The starting design is a 116-residue nanobody that lies across a phage ABA sandwich domain-containing protein from Paenibacillus, touching it with all three CDR loops. Every structure and binding effect described here is computed, not measured.

The target sequence: MRDVDMDRLVVVDVLQREEDMVAGEDFIGLKEPSGEIRVFKPSQSMDDAMEVAKYVHLFEDGYILHYIKGAFTQKWIWQISRVTEDGIQGFTSGDTPALAICMACLLKSGLKK

The starting nanobody: EVKLVESGGGLVQPGGSLRLSCAASGSDFPFLLMGWYRQTPGKQRDLVADIFVTGRAKYGDSVKGRFTISRDNTKNTVYLQMNSLKPEDTAVYYCYGDDVDDEDYWGQGTQVTVSS

Structure prediction before any mutation:
């Protein structure tokens, strides 16, 4: 359920393709220009997550994905960080790489349009 | 330990305004979703408003047009601006946060009382 909610949010708020969206109980479909509807799961699929990351130019804009120990949680997590002149600053995280990428794309899309 | 701390509640006359704040501590990064529920004695908690990390917000029907939710992802803080308050808005207001890893967090609540 949470994964489908995240996938929907990526379609609407990152990709801005709500009109192409076909929502089922357990999945999100996207209608392609060919007319084909494909299952879209960026929260679970690295291929789909990387598609979103490419769309927002996540890694081209200096973000990196790494596996690191969280300062507060003391738990190993997948983290997206922003590399700046002042150093590496954590941006977001997730229990899987796809979740971390989705959160980063969601956060990045919320930064000034 | 993740902790949500509400502030800004109190007593106000009908037609008045209040601004609630809720700051999250002990979390490394912004929550996927933050928001506010309210509860009156003898009733279930009702959604007041929530806001996704992207700024997309939803409101309960009874507060649309009067309340505005916002968030500051750099401070991991959510705000609720409550205008045109009515006696029926009297309740305990609870902050909540939902992270990307399916963990739910709740504040202890702040009392809002609208009375002439």
């Amino acid at each position: 359920m949470r994964d489908v909610d995240m996938d929907r949010l990526v379609v609407v708020d990152v990709l801005q393709r709500e009109e192409d969206m076909v929502a089922g109980e357990d999945f999100i479909g996207l209608k392609e220009p060919s007319g084909e509807i494909r299952v879209f799961k960026p929260s679970q699929s690295m291929d789909d997550a990387m598609e979103v990351a490419k769309y927002v130019h996540l890694f081209e804009d200096g973000y990196i994905l790494h596996y690191i120990k969280g300062a507060f949680t003391q738990k190993w997590i997948w983290q997206i960080s922003r590399v700046t002149e002042d150093g590496i600053q954590g941006f977001t995280s997730g229990d899987t790489p796809a979740l971390a990428i989705c959160m980063a794309c969601l956060l990045k899309s919320g930064l000034k349009k | 330990e993740v902790k949500l701390v509400e502030s800004g509640g109190g007593l106000v006359q009908p037609g008045g305004s209040l601004r609630l704040s809720c700051a999250a501590s002990g979390s490394d990064f912004p929550f996927l979703l933050m928001g506010w529920y309210r509860q009156t004695p003898g009733k279930q908690r009702d959604l007041v408003a929530d806001i996704f990390v992207t700024g997309r917000a939803k409101y309960g029907d009874s507060v649309k047009g009067r309340f505005t939710i916002s968030r500051d992802n750099t401070k991991n803080t959510v705000y609720l601006q409550m205008n045109s308050l009515k006696p029926e808005d009297t309740a305990v207001y609870y902050c909540y946060g939902d992270d990307v890893d399916d963990e739910d967090y709740w504040g202890q609540g702040t009392q809002v009382t609208v009375s002439s």

Numbering runs sequentially along each chain, without an antibody scheme. In CDR1, the binder's D28 holds the target loop at F72, and F29 lies on the strand around T92. The binder's P30, L32, F52, V53, N73 and V100 cover a hydrophobic helical face made of target M6, L9, L99, M103, L106 and L107. At its edge, T54 and R56 of CDR2 engage target D13. CDR3 is very acidic: D98, D102 and D104 form salt bridges with target R2, while D101 sits against target D95. Each mutant is compared with the reference, meaning the best design so far.

One would expect the L32W+D98Y mutant to bind far more weakly than the starting design. The binder's L32 rests on target M6 and M103, and D98 pairs with R2, but with aromatics at both positions the nanobody has no reliable placement. Tryptophan may crowd the helices, and tyrosine gives up the charge, though their effects cannot be separated.

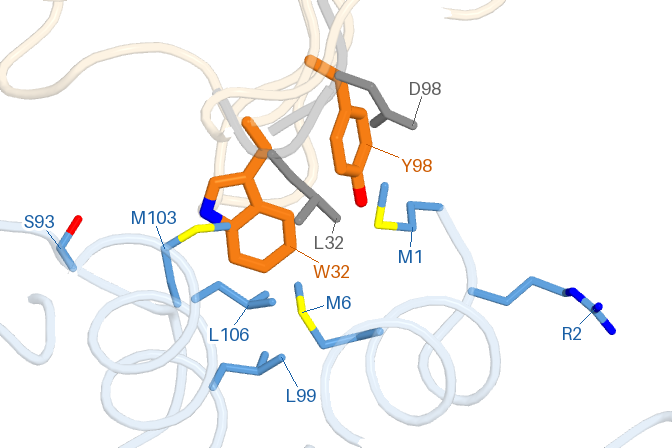
L32W+D98Y near target M1, R2, M6 and M103, with old side chains gray, new ones orange and target residues blue. Dashes in these pictures mark polar contacts in a single prediction; the text goes by what most predictions agree on, which may be fewer bonds.

If G26M+D28L is engineered into the binder, the target is predicted to find it a much looser partner. The binder's G26 only grazes target F72, whereas D28 lies against that residue and hydrogen-bonds to its backbone. The mutant's position is uncertain. Leucine's inability to make that bond is a plausible cause, but replacing a flexible glycine could also disturb CDR1.

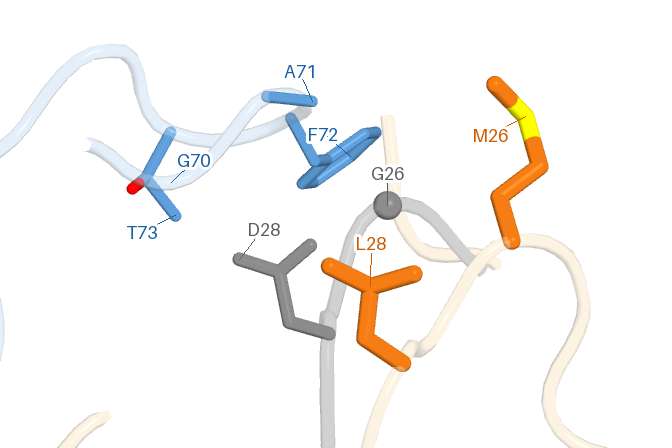
G26M+D28L beside the target segment G70 to T73.

Swapping in D98E should leave the nanobody a weaker binder. The charge that pairs with target R2 is retained, yet the complex is no longer well defined. The side chain grows by just a methylene, so I infer that the position of the carboxylate matters as well as its charge.

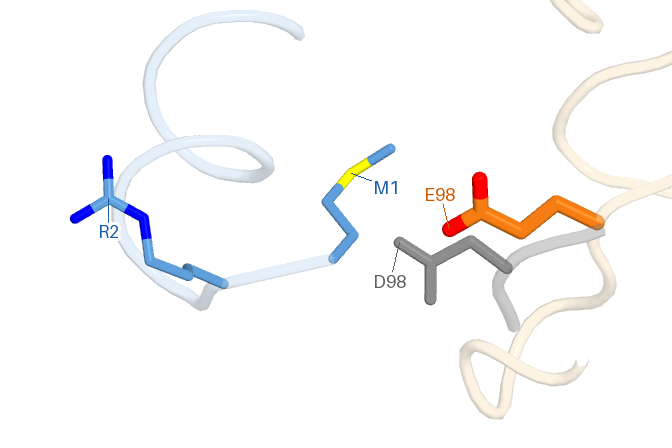
D98E with target M1 and R2.

With D102E+D104T, the binder is a much weaker predicted hit than the reference. Both original aspartates form salt bridges with target R2; one is now lengthened and the other neutralized. No dependable binding mode emerges, so a disrupted acidic cluster around R2 is only a possible explanation.

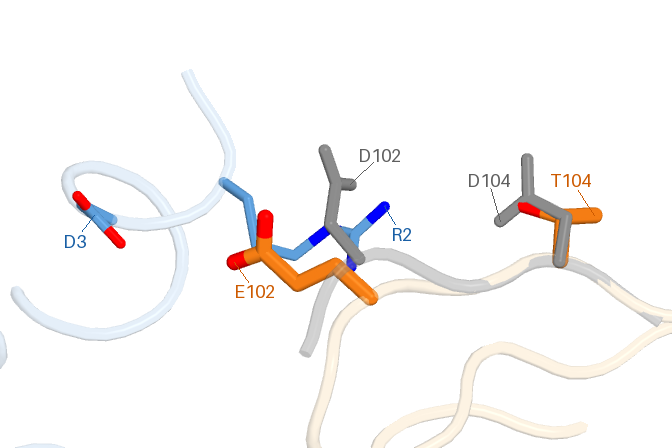
D102E+D104T, laid onto the reference pose, near target R2 and D3.

The P30N+D98E mutant would be expected to bind far more weakly. The binder's P30 normally touches target L107 and D98 pairs with R2, but the new contacts cannot be read with confidence. The drop exceeds that of D98E alone, suggesting that asparagine adds a cost, perhaps by giving up proline's nonpolar contact without finding a replacement.

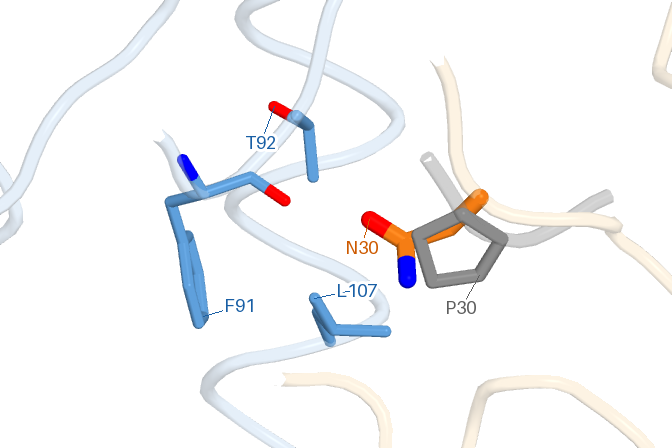
P30N near target F91, T92 and L107.

Engineer in D28S alone, and the target is predicted to find a far looser partner. Aspartate here contacts target F72 and bonds to its backbone; with serine, the nanobody fails to settle convincingly. Serine can hydrogen-bond but is shorter and uncharged, so this target loop probably needs the reach or accepting strength of a carboxylate. That also fits the earlier mutant carrying leucine.

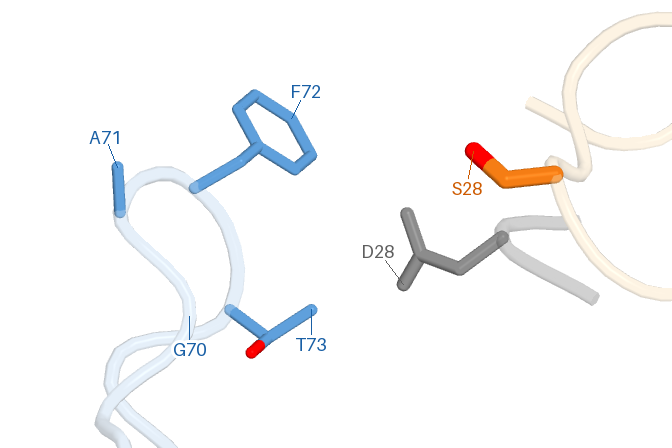
D28S alongside target G70, A71, F72 and T73.

Introducing V100F+D101Y is predicted to weaken binding. The binder's V100 nestles among target M6, L99 and M103, while D101 bonds to the backbone of target D95 despite their like charges. The mutant has no trustworthy pose. Tyrosine removes the charge conflict, but two large rings may be more than this part of the surface can accommodate.

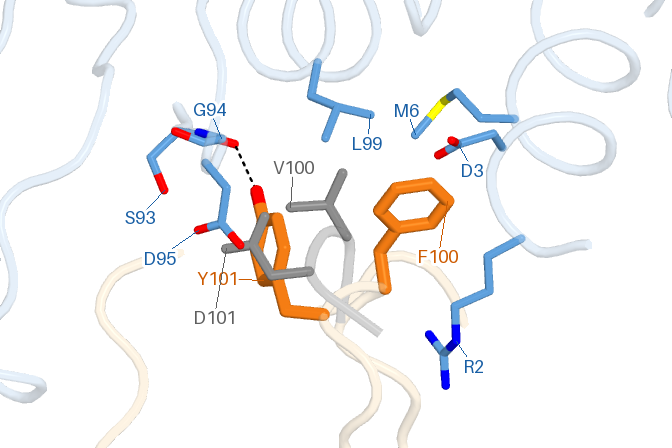
V100F+D101Y among target M6, G94, D95 and L99.

For D28S+F29L, the prediction is a weaker hit than the reference. Besides altering the contact with target F72, it shrinks the side chain that spreads over target Q79 and G90 to S93, and the placement is again unclear. The loss is milder than with D28S alone, so there is no evidence that leucine does further harm.

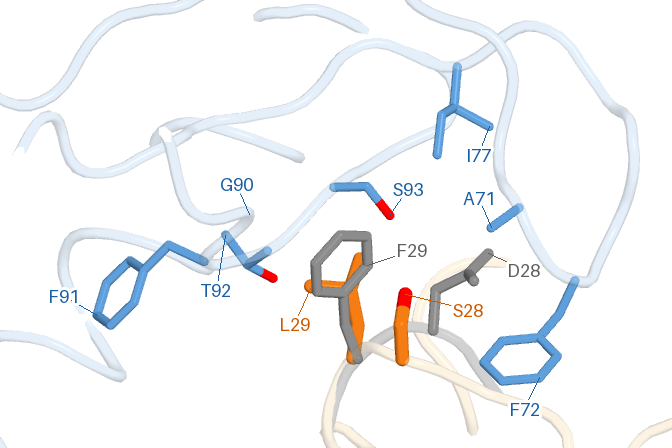
D28S+F29L, laid onto the reference pose, near target F72, I77 and G90 to S93.

One would expect L32P to bind more tightly than the reference. Proline keeps leucine's contacts with target M6 and M103 and adds M1. The binder's F52 also reaches M1, and D99 forms a backbone-to-backbone hydrogen bond with it, although V100 loses M6. The compact ring apparently leaves room for the target's N-terminus, which bulky tryptophan might not. L32P is carried forward in the new reference.

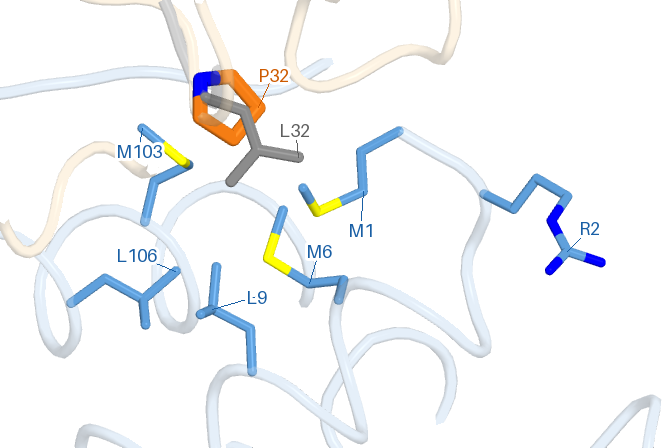
L32P with target M1, M6, L9 and M103.

If D98I is built into this reference, the modelled partnership becomes looser. In the L32P background, the binder's D98 lies against target M1 and hydrogen-bonds to its backbone, in place of the earlier salt bridge to R2. Isoleucine keeps the touch but loses the bond, suggesting that nonpolar contact alone is not enough here.

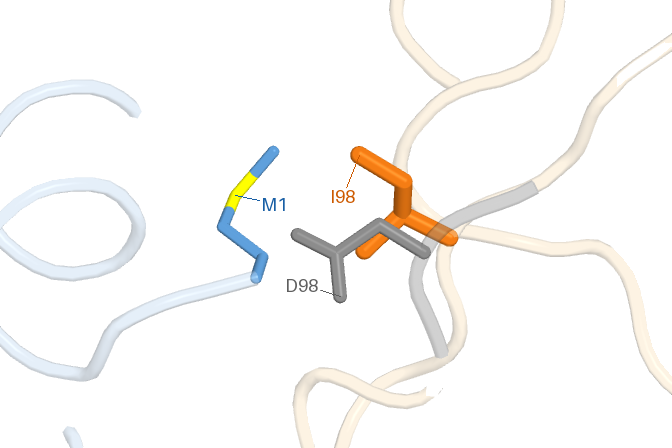
D98I next to target M1.

Swapping in E103D should leave an about equally good binder. Neither glutamate nor aspartate at this CDR3 position makes a lasting contact with the target, and the charge is unchanged. The reference keeps E103.

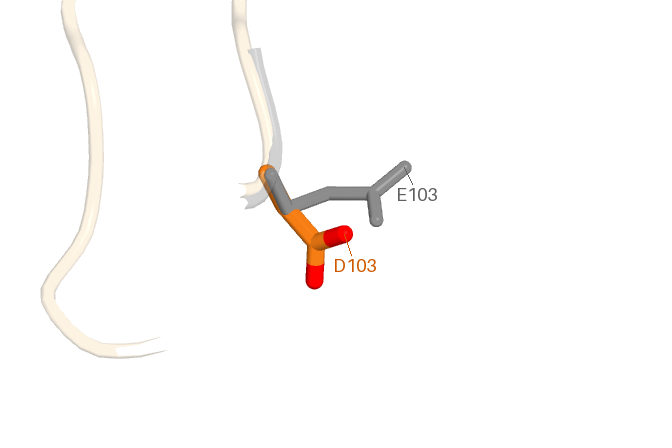
E103D, with no target residue close enough to be drawn.

With P30Q+D101N, the binder is a stronger predicted hit. Where proline touched target L107, glutamine lies on T92 and M103 and hydrogen-bonds to the backbone of S93, a reach the shorter asparagine may have lacked. N101 only brushes target D95 and L99, giving up a backbone bond but also the like-charge pairing.

CDR1 adjusts too: D28 gains target G70 and backbone bonds to A71 and T73, while F29 leaves Q79, G90 and F91. Better hydrogen bonding and relief of repulsion could each contribute, and neither mutation is tested alone. Both enter the reference.

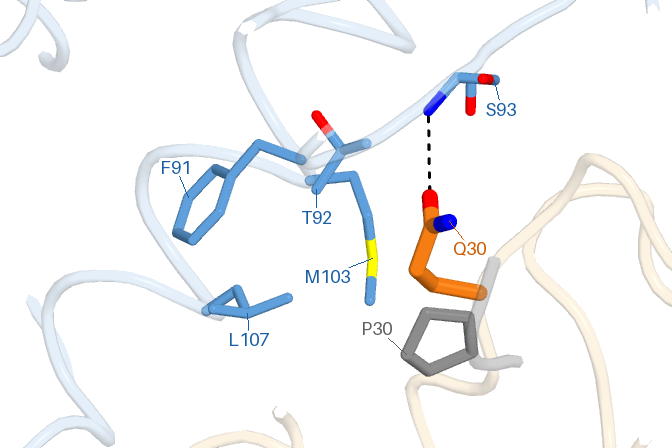
P30Q with target T92, S93, M103 and L107.

The S27N+V53Y mutant would be expected to bind far more weakly than the reference. The binder's S27 scarcely meets target F72, but V53 sits against M103, L106 and L107 in the helical patch. The mutant cannot be placed with any certainty. I suspect tyrosine is too large for the valine's seat, although a contribution from S27N cannot be excluded.

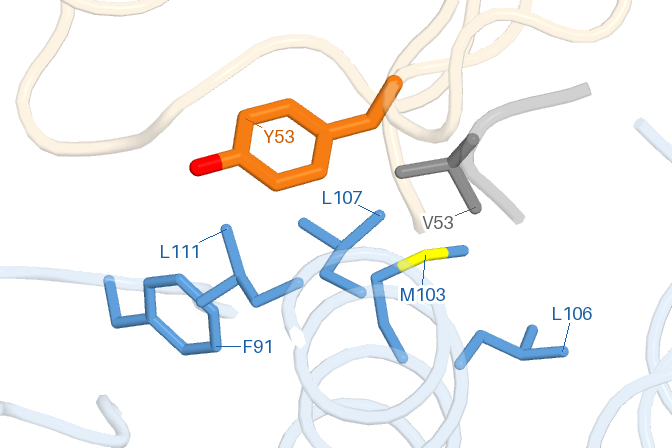
V53Y facing target F91, M103, L106 and L107.

If D99F is engineered in, the target is predicted to find the nanobody a much looser partner. The backbone bond to target M1 survives, and the changes appear elsewhere: the binder's Q30 switches its backbone partner from S93 to F91, D28 loses its packing against T73, and V53 loses L107. Removing a charge or adding a ring may shift the whole fit, but the local contacts do not explain so large a loss.

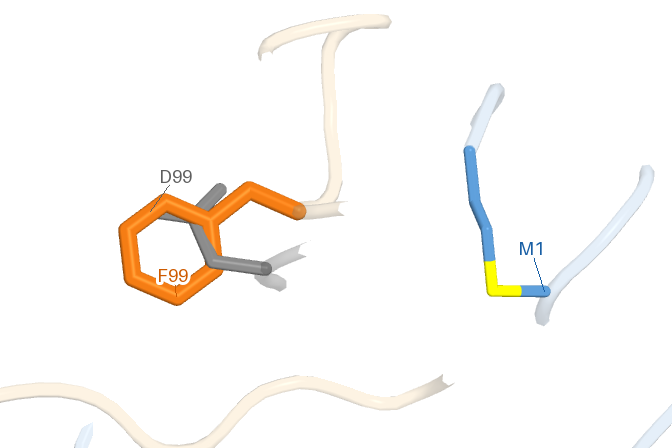
D99F beside target M1.

Swapping in S27H+D102N is predicted to give a stronger binder. Histidine, like serine, only skims target F72. N102 does what D102 does in the reference, lying against target M1 and R2 and bonding to their backbones, a job a neutral amide can do. The binder's N101 gains a hydrogen bond to target D95, while R56 loses some packing against D13. A less acidic CDR3 may sit more comfortably near D95, but these small changes do not reveal which mutation is responsible. Both are carried forward.

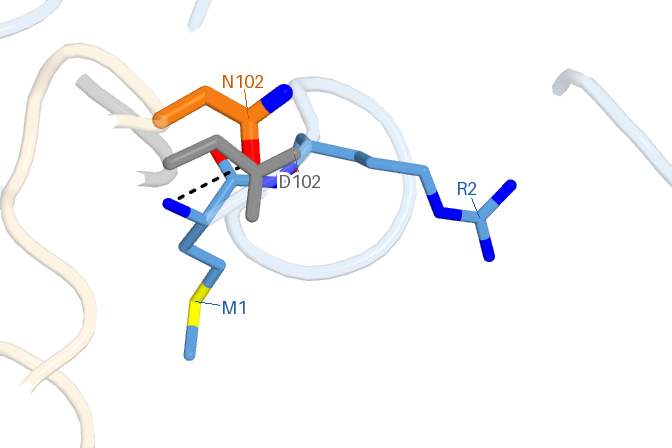
D102N with target M1 and R2.

With D98T+N102E, the binder is a much weaker predicted hit than the reference. T98 preserves aspartate's contact and backbone bond with target M1. E102 still touches M1 and R2 but bonds only to the backbone of R2, and the binder's N101 loses its bond to D95. The longer, charged side chain may unsettle this network, though the change at 98 could matter despite its preserved contacts.

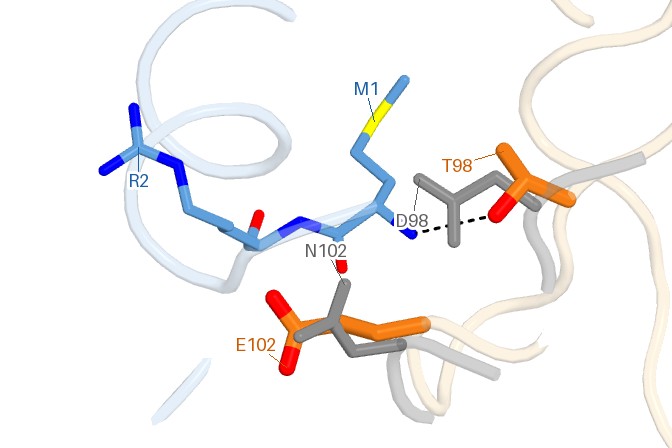
D98T+N102E against target M1 and R2.

The best design overall carries S27H+P30Q+L32P+D101N+D102N. It is predicted to bind far better than the start, with a confidently modelled interface.

Its sequence: EVKLVESGGGLVQPGGSLRLSCAASGHDFQFPLMGWYRQTPGKQRDLVADIFVTGRAKYGDSVKGRFTISRDNTKNTVYLQMNSLKPEDTAVYYCYGDDVNNEDYWGQGTQVTVSS

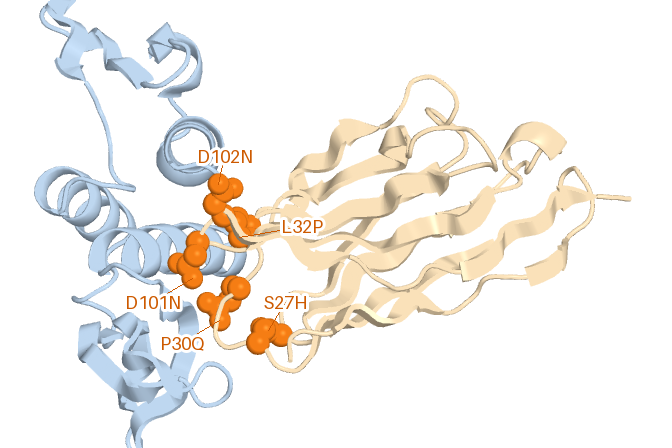
The final complex, with the target pale blue, the binder pale orange and side chains that differ from the start shown as orange spheres.

For this target, the predictions favor compact nonpolar side chains on the helical face, flanked by well-placed hydrogen bonds. The binder's P32, V53 and V100 cover target M6, L99, M103, L106 and L107, with P32 and F52 also receiving M1. In CDR1, aspartate at 28 grips the G70 to T73 segment, F29 lies on I77, S93 and G94, and glutamine at 30 reaches the backbone of S93. T54 and R56 engage target D13 in the start and final design, though neither is varied.

In CDR3, the predictions favor short polar residues: aspartate at 98 and 99 by the target's N-terminus, and asparagine at 101 and 102 facing D95 and the M1–R2 backbone, although those amides are only tested alongside other mutations. They argue against shortening D28, making D98 longer or nonpolar, and putting phenylalanine at 99. Every mutant with glutamate at 102, or with a large aromatic at 32, 53, 100 or 101, also loses predicted affinity, so these are best avoided, with the caveat that each comes paired with another change.